Engineer: The target is the S1 motif domain of Chloroflexus aggregans polyribonucleotide nucleotidyltransferase: GDIFLGKVVSIKPFGAFVNILPGKDGMVHVSELDEKRVENVEDVVSLGDEINVMVIDIDRNTGKISLSRR

The starting antibody Fv, numbered sequentially along each chain, is: VH: QVQLVQSGAEVKKPGSSVKVSCKASGYTFTKDLIHWVRQAPGQGLEWIGVISPKSGRAAYNQKFKGRATITADKSTSTAYMELSSLRSEDTAVYYCARDDRLRGGSSRILGVWGQGTLVTVSS VL: QIQLTQSPSSLSASVGDRVTITCSASSSISSIYWYQQKPGKAPKAWIYKTSNLYSGVPSRFSGSGSGTDYTLTISSLQPEDFATYYCQQLEEIPSTFGGGTKVEIK

Predicted starting complex, target first:
């Protein structure tokens, strides 16, 4: 539930990877990038952008951090 | 006019450090990212890193981790790139470039470049 | 990191020729960006998001591609087009450039 100012470090067709703390990256799925449908991730974010994101899930098995920009 | 003006050429000895400045004008400095790119003589382009001037937060090419420091001074609209522990291989022209917002911000490219700063590292 | 391989590294061509430059990525990417650089000058933005011409770029230039394979094409080469062209990916840190393609008068 915490909110971070993250920096976009990788862009993929399915979403964007965002560094939220030193050594801690999370993923914003394409469905979580905007209230409206996003066709292409690269249309709403670019490498190096800073975006406000909220932690919506942490997978206990993989440690993966899921983020939302919504 | 949007412009990036860089500091002048430098000659450095191996093991020393260099700090290159990049003064922005003609736009709101905090709105756009600044990238640093270098080009060794006769060679291609190599990306060093990017900074958000608003937050001061930077990201780096791992190749330069521990040696490169990118900063921004909002009060002077100036970005800086410092490279330490210089080697002869660091001889290059160093560029700053603005990440231009196109089509209302949905598209990006390095659209405005500084004139370049030659850094020569020789014994 | 994503490596970009440009081909050819150099070419010689005459005014009026059709020129095609390729950029191959080591893994699939969504878009490529192109720059033109003349000797002694900073690079200039040329093509963004694969196929969109930057402001002021003549319509004889075009870009295309997807996945790992991208091209820049000049339909009828002009004297002012002799330069080095670089591709760039802007989707993964570190951002990377291709090695460049130098276009020369034959």
């Amino acid at each position: 539930g915490d909110i971070f100012l993250g920096k976009v470090v990788s862009i993929k067709p399915f979403g964007a990877f965002v560094n939220i703390l030193p050594g801690k990256d999370g993923m914003v799925h394409v469905s979580e990038l905007d209230e409206k449908r996003v066709e292409n991730v690269e249309d709403v974010v670019s490498l190096g952008d800073e975006i406000n994101v909220m932690v919506i899930d942490i997978d206990r098995n993989t440690g993966k951090i899921s983020l939302s920009r919504r | 006019q949007v412009q990036l003006v860089q500091s002048g050429a430098e000659v450095k000895k191996p093991g020393s450090s260099v700090k290159v400045s990049c003064k922005a004008s003609g736009y709101t400095f905090t709105k756009d990212l600044i990238h640093w790119v270098r080009q060794a003589p006769g060679q291609g382009l190599e990306w060093i890193g990017v900074i958000s001037p608003k937050s001061g937060r930077a990201a780096y090419n791992q190749k330069f981790k521990g040696r490169a420091t990118i900063t921004a001074d909002k009060s002077t609209s100036t970005a800086y790139m410092e490279l330490s522990s210089l080697r002869s291989e660091d001889t290059a022209v160093y560029y700053c470039a603005r990440d231009d917002r196109l089509r209302g911000g949905s598209s990006r490219i390095l659209g405005v470049w500084g004139q370049g700063t030659l850094v020569t590292v020789s014994s | 990191q994503i490596q970009l391989t440009q081909s050819p590294s150099s070419l010689s061509a005459s005014v009026g020729d059709r020129v095609t430059i390729t950029c191959s990525a080591s893994s699939s990417i969504s878009s490529i960006y192109w720059y033109q650089q003349k000797p002694g000058k900073a690079p200039k933005a040329w093509i963004y998001k694969t196929s969109n011409l930057y402001s002021g770029v003549p319509s004889r230039f075009s870009g295309s591609g997807s996945g790992t394979d991208y091209t820049l094409t000049i339909s009828s080469l002009q004297p002012e087009d002799f330069a080095t062209y670089y591709c760039q990916q802007l989707e993964e840190i570190p951002s990377t450039f291709g090695g460049g393609t130098k276009v020369e008068i034959k």

Analyst: All structures and binding changes here are computed predictions, not measurements.

Engineer: What does heavy-chain arginine 57 to aspartate do? The arginine hydrogen-bonds to target Leu5 and Asn19 and lies against Lys7 and Glu50.

Analyst: Predicted binding is much weaker, with no reliable pose. Aspartate probably cannot reach those partners and brings negative charge near target Glu50. The starting design remains the parent.

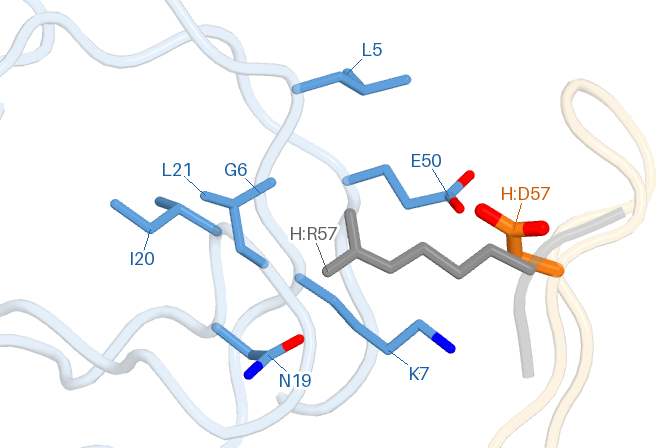
Heavy-chain arginine 57 (gray) to aspartate (orange), with target residues including Leu5, Lys7, Asn19 and Glu50 in blue. The close-ups each come from a single predicted structure, whose polar contacts are dashed; the discussion ignores those that don't recur across predictions.

Engineer: What about heavy-chain serine 55 to tyrosine and aspartate 99 to leucine, with light-chain glutamate 92 to tyrosine and serine 95 to isoleucine? Ser55 hydrogen-bonds to target Glu50, Glu92 salt-bridges target Lys12, and the others graze target Leu47.

Analyst: A large predicted loss. The placement is uncertain, but removing those polar contacts may contribute.

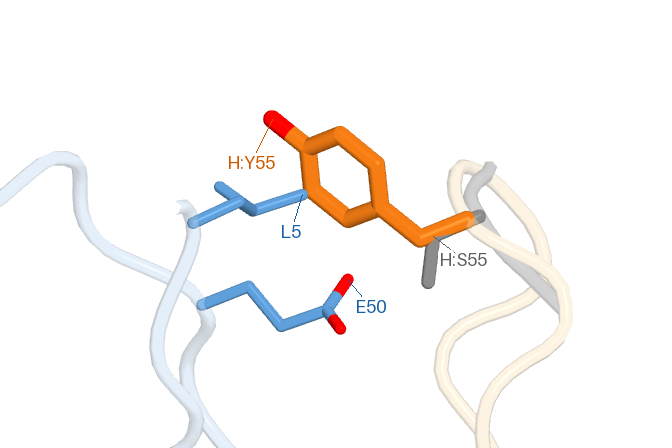
Heavy-chain serine 55 to tyrosine, overlaid on the parent's pose near target Leu5 and Glu50.

Engineer: And heavy-chain serine 52 to glycine, serine 55 to aspartate, alanine 59 to leucine and arginine 108 to phenylalanine? Both serines hydrogen-bond to target Glu50, Ala59 brushes target Lys7, and Arg108 salt-bridges target Asp49.

Analyst: This is predicted to be very damaging. New contacts are unclear, though a more negative surface probably suits these acidic partners poorly.

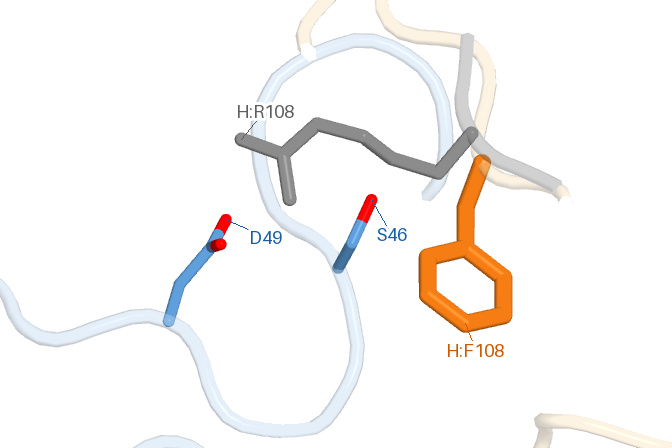
Heavy-chain arginine 108 to phenylalanine, overlaid on the parent's pose near target Ser46 and Asp49.

Engineer: How about light-chain glutamate 92 to glycine and isoleucine 93 to arginine? Glu92 pairs with target Lys12, while Ile93 rests on target Val9 and Leu47, bonding backbone to backbone with Val9.

Analyst: Predicted binding is weaker, without a dependable pose. The variant removes a salt bridge and may push charge onto a hydrophobic patch.

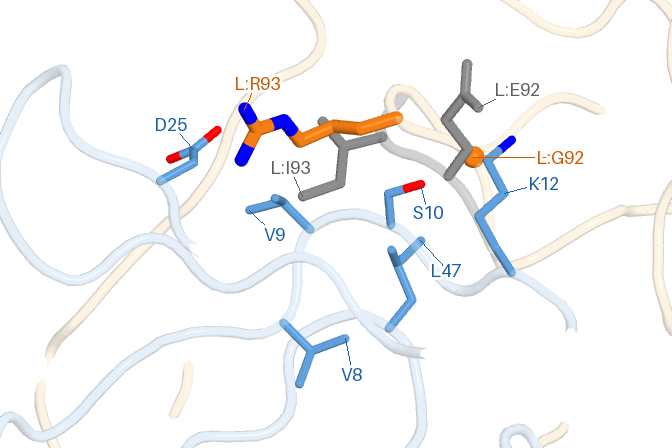
Light-chain glutamate 92 to glycine and isoleucine 93 to arginine, overlaid on the parent's pose near target Val9, Lys12 and Leu47.

Engineer: Take heavy-chain leucine 33 to lysine and alanine 58 to glutamate, with light-chain glutamate 92 to lysine and isoleucine 93 to valine. Leu33 contacts target Gly48, and Ala58 skims target Lys7.

Analyst: The predicted loss is large and the geometry unresolved. Lysine at light-chain 92 could repel target Lys12.

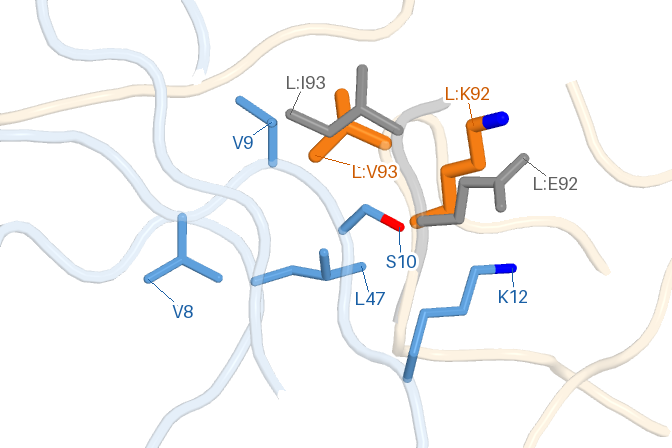
Light-chain glutamate 92 to lysine and isoleucine 93 to valine, near target Val9, Lys12 and Leu47.

Engineer: What of heavy-chain serine 55 to tyrosine, arginine 57 to tryptophan and arginine 108 to lysine, plus light-chain leucine 90 to isoleucine? The heavy-chain residues engage target Asp49 or Glu50; Leu90 grazes target Ile11 and Leu47.

Analyst: Predicted binding is far weaker. No clear pose emerges, but the two aromatics may fail to replace the original hydrogen bonds.

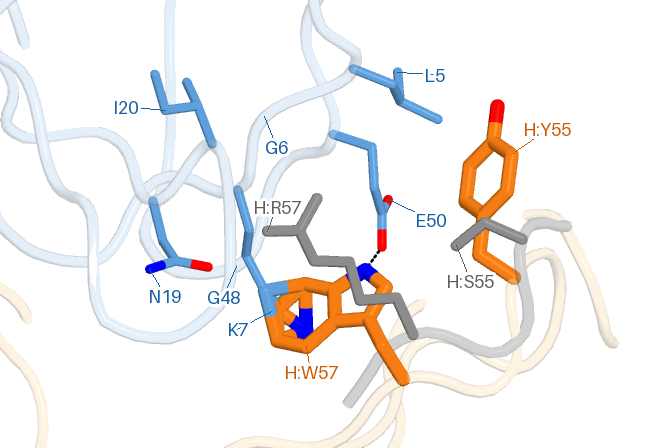
Heavy-chain serine 55 to tyrosine and arginine 57 to tryptophan, near target Leu5, Lys7 and Glu50.

Engineer: Consider heavy-chain serine 55 to arginine and arginine 108 to lysine, with light-chain glutamate 91 to lysine and isoleucine 93 to arginine. Glu91 touches target Ile11, shares a backbone hydrogen bond with it, and sits near target Glu42.

Analyst: The set is predicted to be severely damaging, with no trustworthy contacts. Any benefit from positive charge near the target's acids may be outweighed by losing light-chain Ile93.

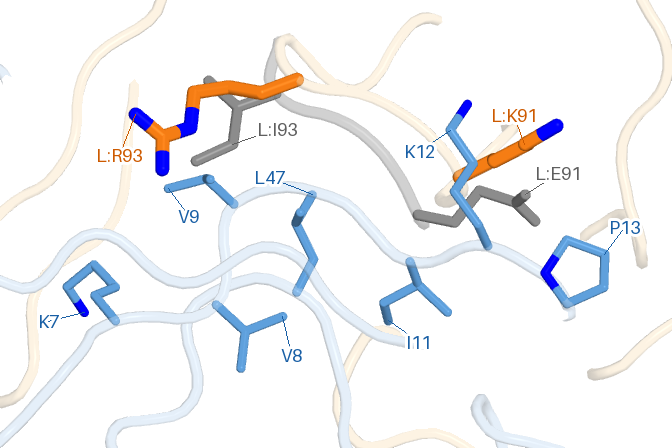
Light-chain glutamate 91 to lysine and isoleucine 93 to arginine, overlaid on the parent's pose near target Val9, Ile11 and Leu47.

Engineer: And heavy-chain leucine 33 to arginine, with light-chain leucine 90 to valine, glutamate 91 to serine and isoleucine 93 to arginine? The originals face target Val9, Ile11, Leu47 and Gly48.

Analyst: Another large predicted loss without a settled pose. Swapping two hydrophobic contacts for arginines is a plausible cause.

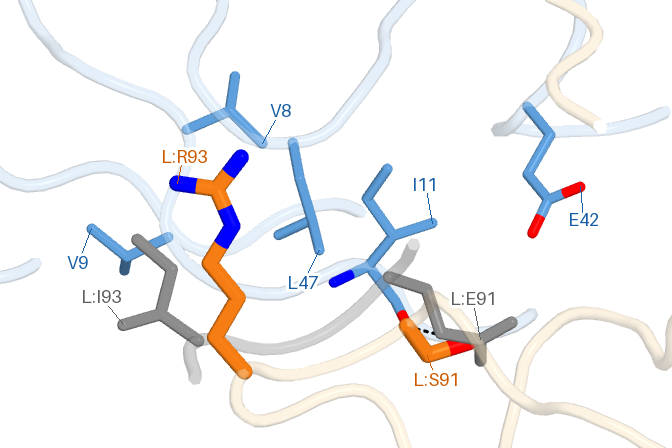
Light-chain glutamate 91 to serine and isoleucine 93 to arginine, near target Val9, Ile11 and Glu42.

Engineer: What about light-chain glutamate 91 to leucine, beside target Ile11 and Glu42?

Analyst: Predicted binding is stronger, and this becomes the parent. Leucine keeps the contacts with target Ile11 and also leans on Glu42. Light-chain Ser30 gains a hydrogen bond to target Glu42, and light-chain Glu92 meets target Ser10. The edit likely relieves repulsion between two acids while preserving packing.

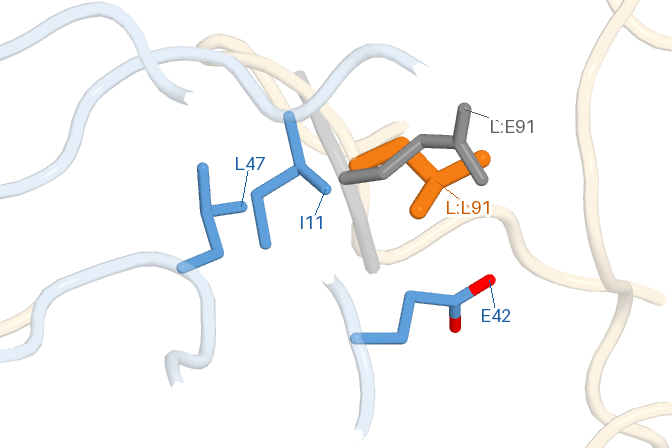
Light-chain glutamate 91 to leucine, near target Ile11, Glu42 and Leu47.

Engineer: Take heavy-chain arginine 101 to tyrosine, with light-chain lysine 49 to tyrosine, leucine 90 to methionine and glutamate 92 to lysine. Lys49 and Glu92 salt-bridge target Asp43 and Lys12 respectively; the others make marginal contact.

Analyst: Predicted binding is much weaker. The pose is uncertain, but sacrificing both salt bridges could explain it.

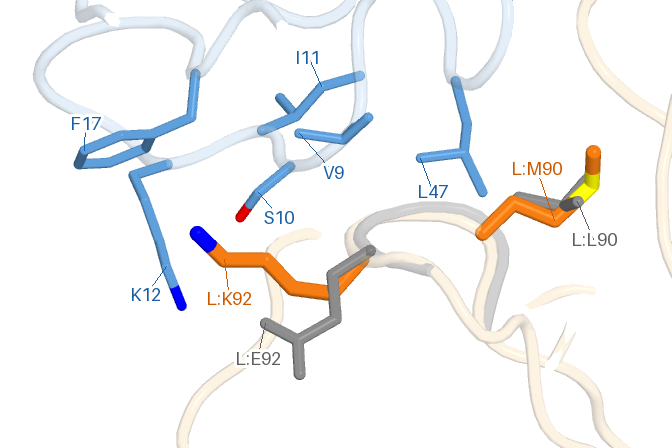
Light-chain leucine 90 to methionine and glutamate 92 to lysine, overlaid on the parent's pose near target Ile11, Lys12 and Leu47.

Engineer: How about light-chain serine 30 to tyrosine, leucine 91 to serine, glutamate 92 to glycine and isoleucine 93 to serine? These contact target Glu42 and the strand from Val9 to Lys12.

Analyst: A large predicted loss, with no reliable placement. Three small residues probably leave that strand poorly covered.

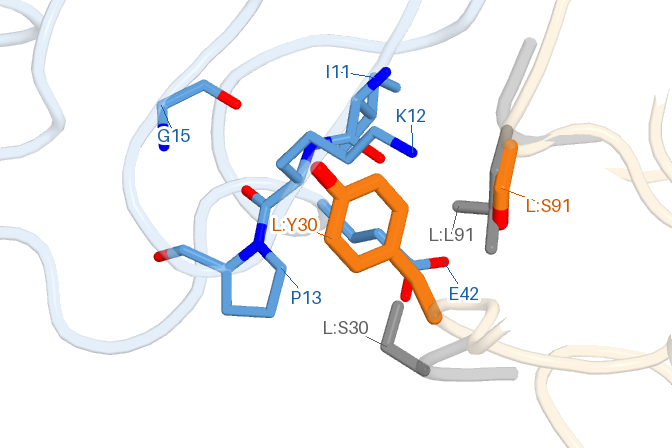
Light-chain serine 30 to tyrosine and leucine 91 to serine, overlaid on the parent's pose near target Ile11, Pro13 and Glu42.

Engineer: At those same contacts, what of light-chain serine 30 to asparagine, leucine 91 to serine, glutamate 92 to glycine and isoleucine 93 to arginine?

Analyst: This too is predicted to be highly damaging. Its contacts are unresolved, but lost hydrophobic packing is again a suspect.

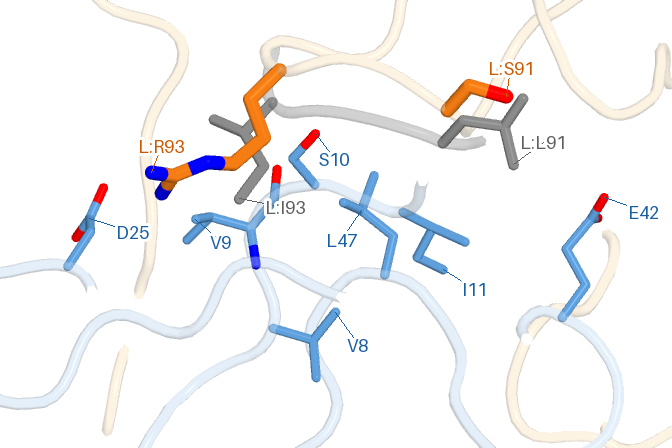
Light-chain leucine 91 to serine and isoleucine 93 to arginine, overlaid on the parent's pose near target Val9, Ile11 and Leu47.

Engineer: And heavy-chain serine 55 to histidine with aspartate 99 to leucine? Ser55 hydrogen-bonds to target Glu50, and Asp99 hardly reaches target Leu47.

Analyst: The pair is predicted to be advantageous and joins the parent. His55 lies against target Leu5 and Glu50, while Leu99 only brushes target Ser46. Neighbors adjust: heavy-chain Leu33 and Ala59 gain packing, though heavy-chain Ser52 and Arg57 each lose a hydrogen bond. Broader packing may be responsible, but neither edit can be credited alone.

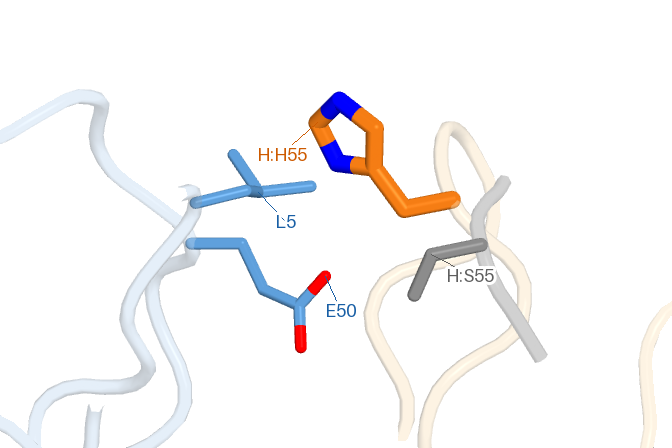
Heavy-chain serine 55 to histidine, near target Leu5 and Glu50.

Engineer: Consider heavy-chain leucine 33 to asparagine, with light-chain serine 30 to asparagine, leucine 91 to serine and glutamate 92 to glycine. Leu33 covers target Gly48 and Asp49, Ser30 and Leu91 meet target Glu42, and Glu92 now makes only glancing contact.

Analyst: Predicted binding is weaker. Heavy-chain Asn33 hydrogen-bonds to target Leu47 and Asp49, and light-chain Asn30 contacts target Ile11 through Pro13, but light-chain Ser91 keeps only the backbone bond. The new contacts apparently cannot repay the lost leucine packing.

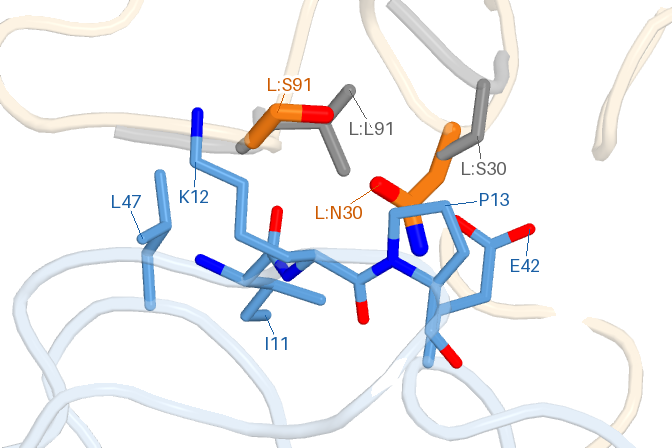
Light-chain serine 30 to asparagine and leucine 91 to serine, near target Ile11, Lys12, Pro13 and Glu42.

Engineer: What about heavy-chain serine 52 to lysine, arginine 101 to proline and serine 107 to proline, with light-chain serine 30 to methionine? Ser52 touches target Glu50, Ser30 hydrogen-bonds to target Glu42, and the others lack steady contacts.

Analyst: A predicted gain, making this the parent. Lys52 adds a salt bridge to target Asp49, and Met30 spreads over target Ile11, Lys12, Pro13 and Glu42. Either could help. The prolines make no lasting contact, though they might stiffen their loop.

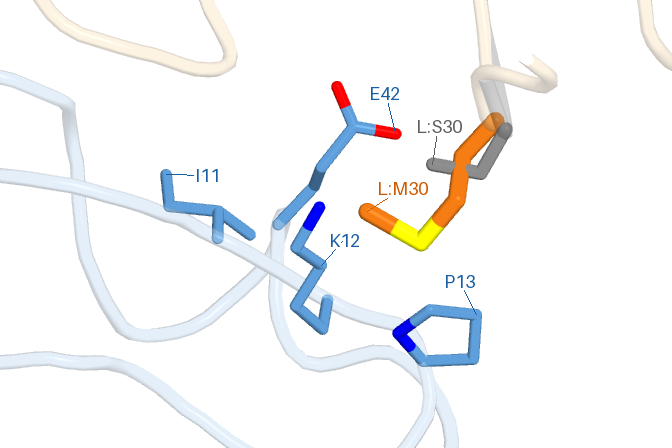
Light-chain serine 30 to methionine, near target Ile11, Lys12, Pro13 and Glu42.

Engineer: Which design is best overall?

Analyst: That variant, with far stronger predicted binding than the start and a moderately confident interface. It carries heavy-chain Lys52, His55, Leu99, Pro101 and Pro107, plus light-chain Met30 and Leu91: VH: QVQLVQSGAEVKKPGSSVKVSCKASGYTFTKDLIHWVRQAPGQGLEWIGVIKPKHGRAAYNQKFKGRATITADKSTSTAYMELSSLRSEDTAVYYCARLDPLRGGSPRILGVWGQGTLVTVSS VL: QIQLTQSPSSLSASVGDRVTITCSASSSIMSIYWYQQKPGKAPKAWIYKTSNLYSGVPSRFSGSGSGTDYTLTISSLQPEDFATYYCQQLLEIPSTFGGGTKVEIK

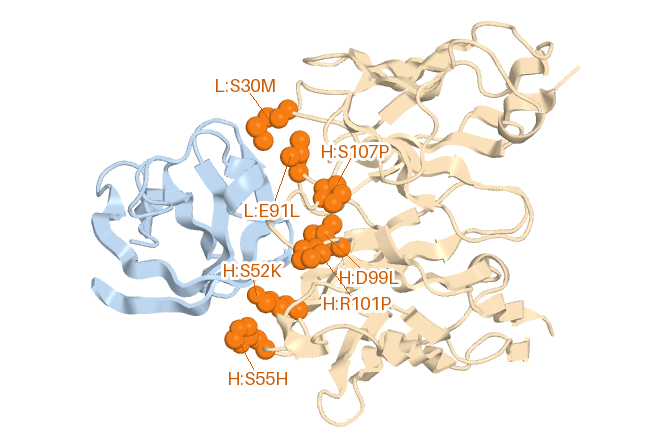
The final complex, with the target pale blue, the binder pale orange and side chains that differ from the start as orange spheres.

Engineer: What does this target want from a binder?

Analyst: The predictions favor hydrophobic side chains at light-chain 30, 91 and 93, covering target Val9, Ile11, Pro13 and Leu47, flanked by light-chain Lys49 and Glu92 pairing with target Asp43 and Lys12. Around target Asp49 and Glu50, they favor positive heavy-chain Lys52 and Arg57, with packing from heavy-chain Leu33 and His55.

Single edits argue against acids at heavy-chain 57 and light-chain 91. Combined edits suggest, less directly, keeping heavy-chain Arg108 and light-chain Glu92, and avoiding serine at light-chain 91 and polar or charged residues at light-chain 93.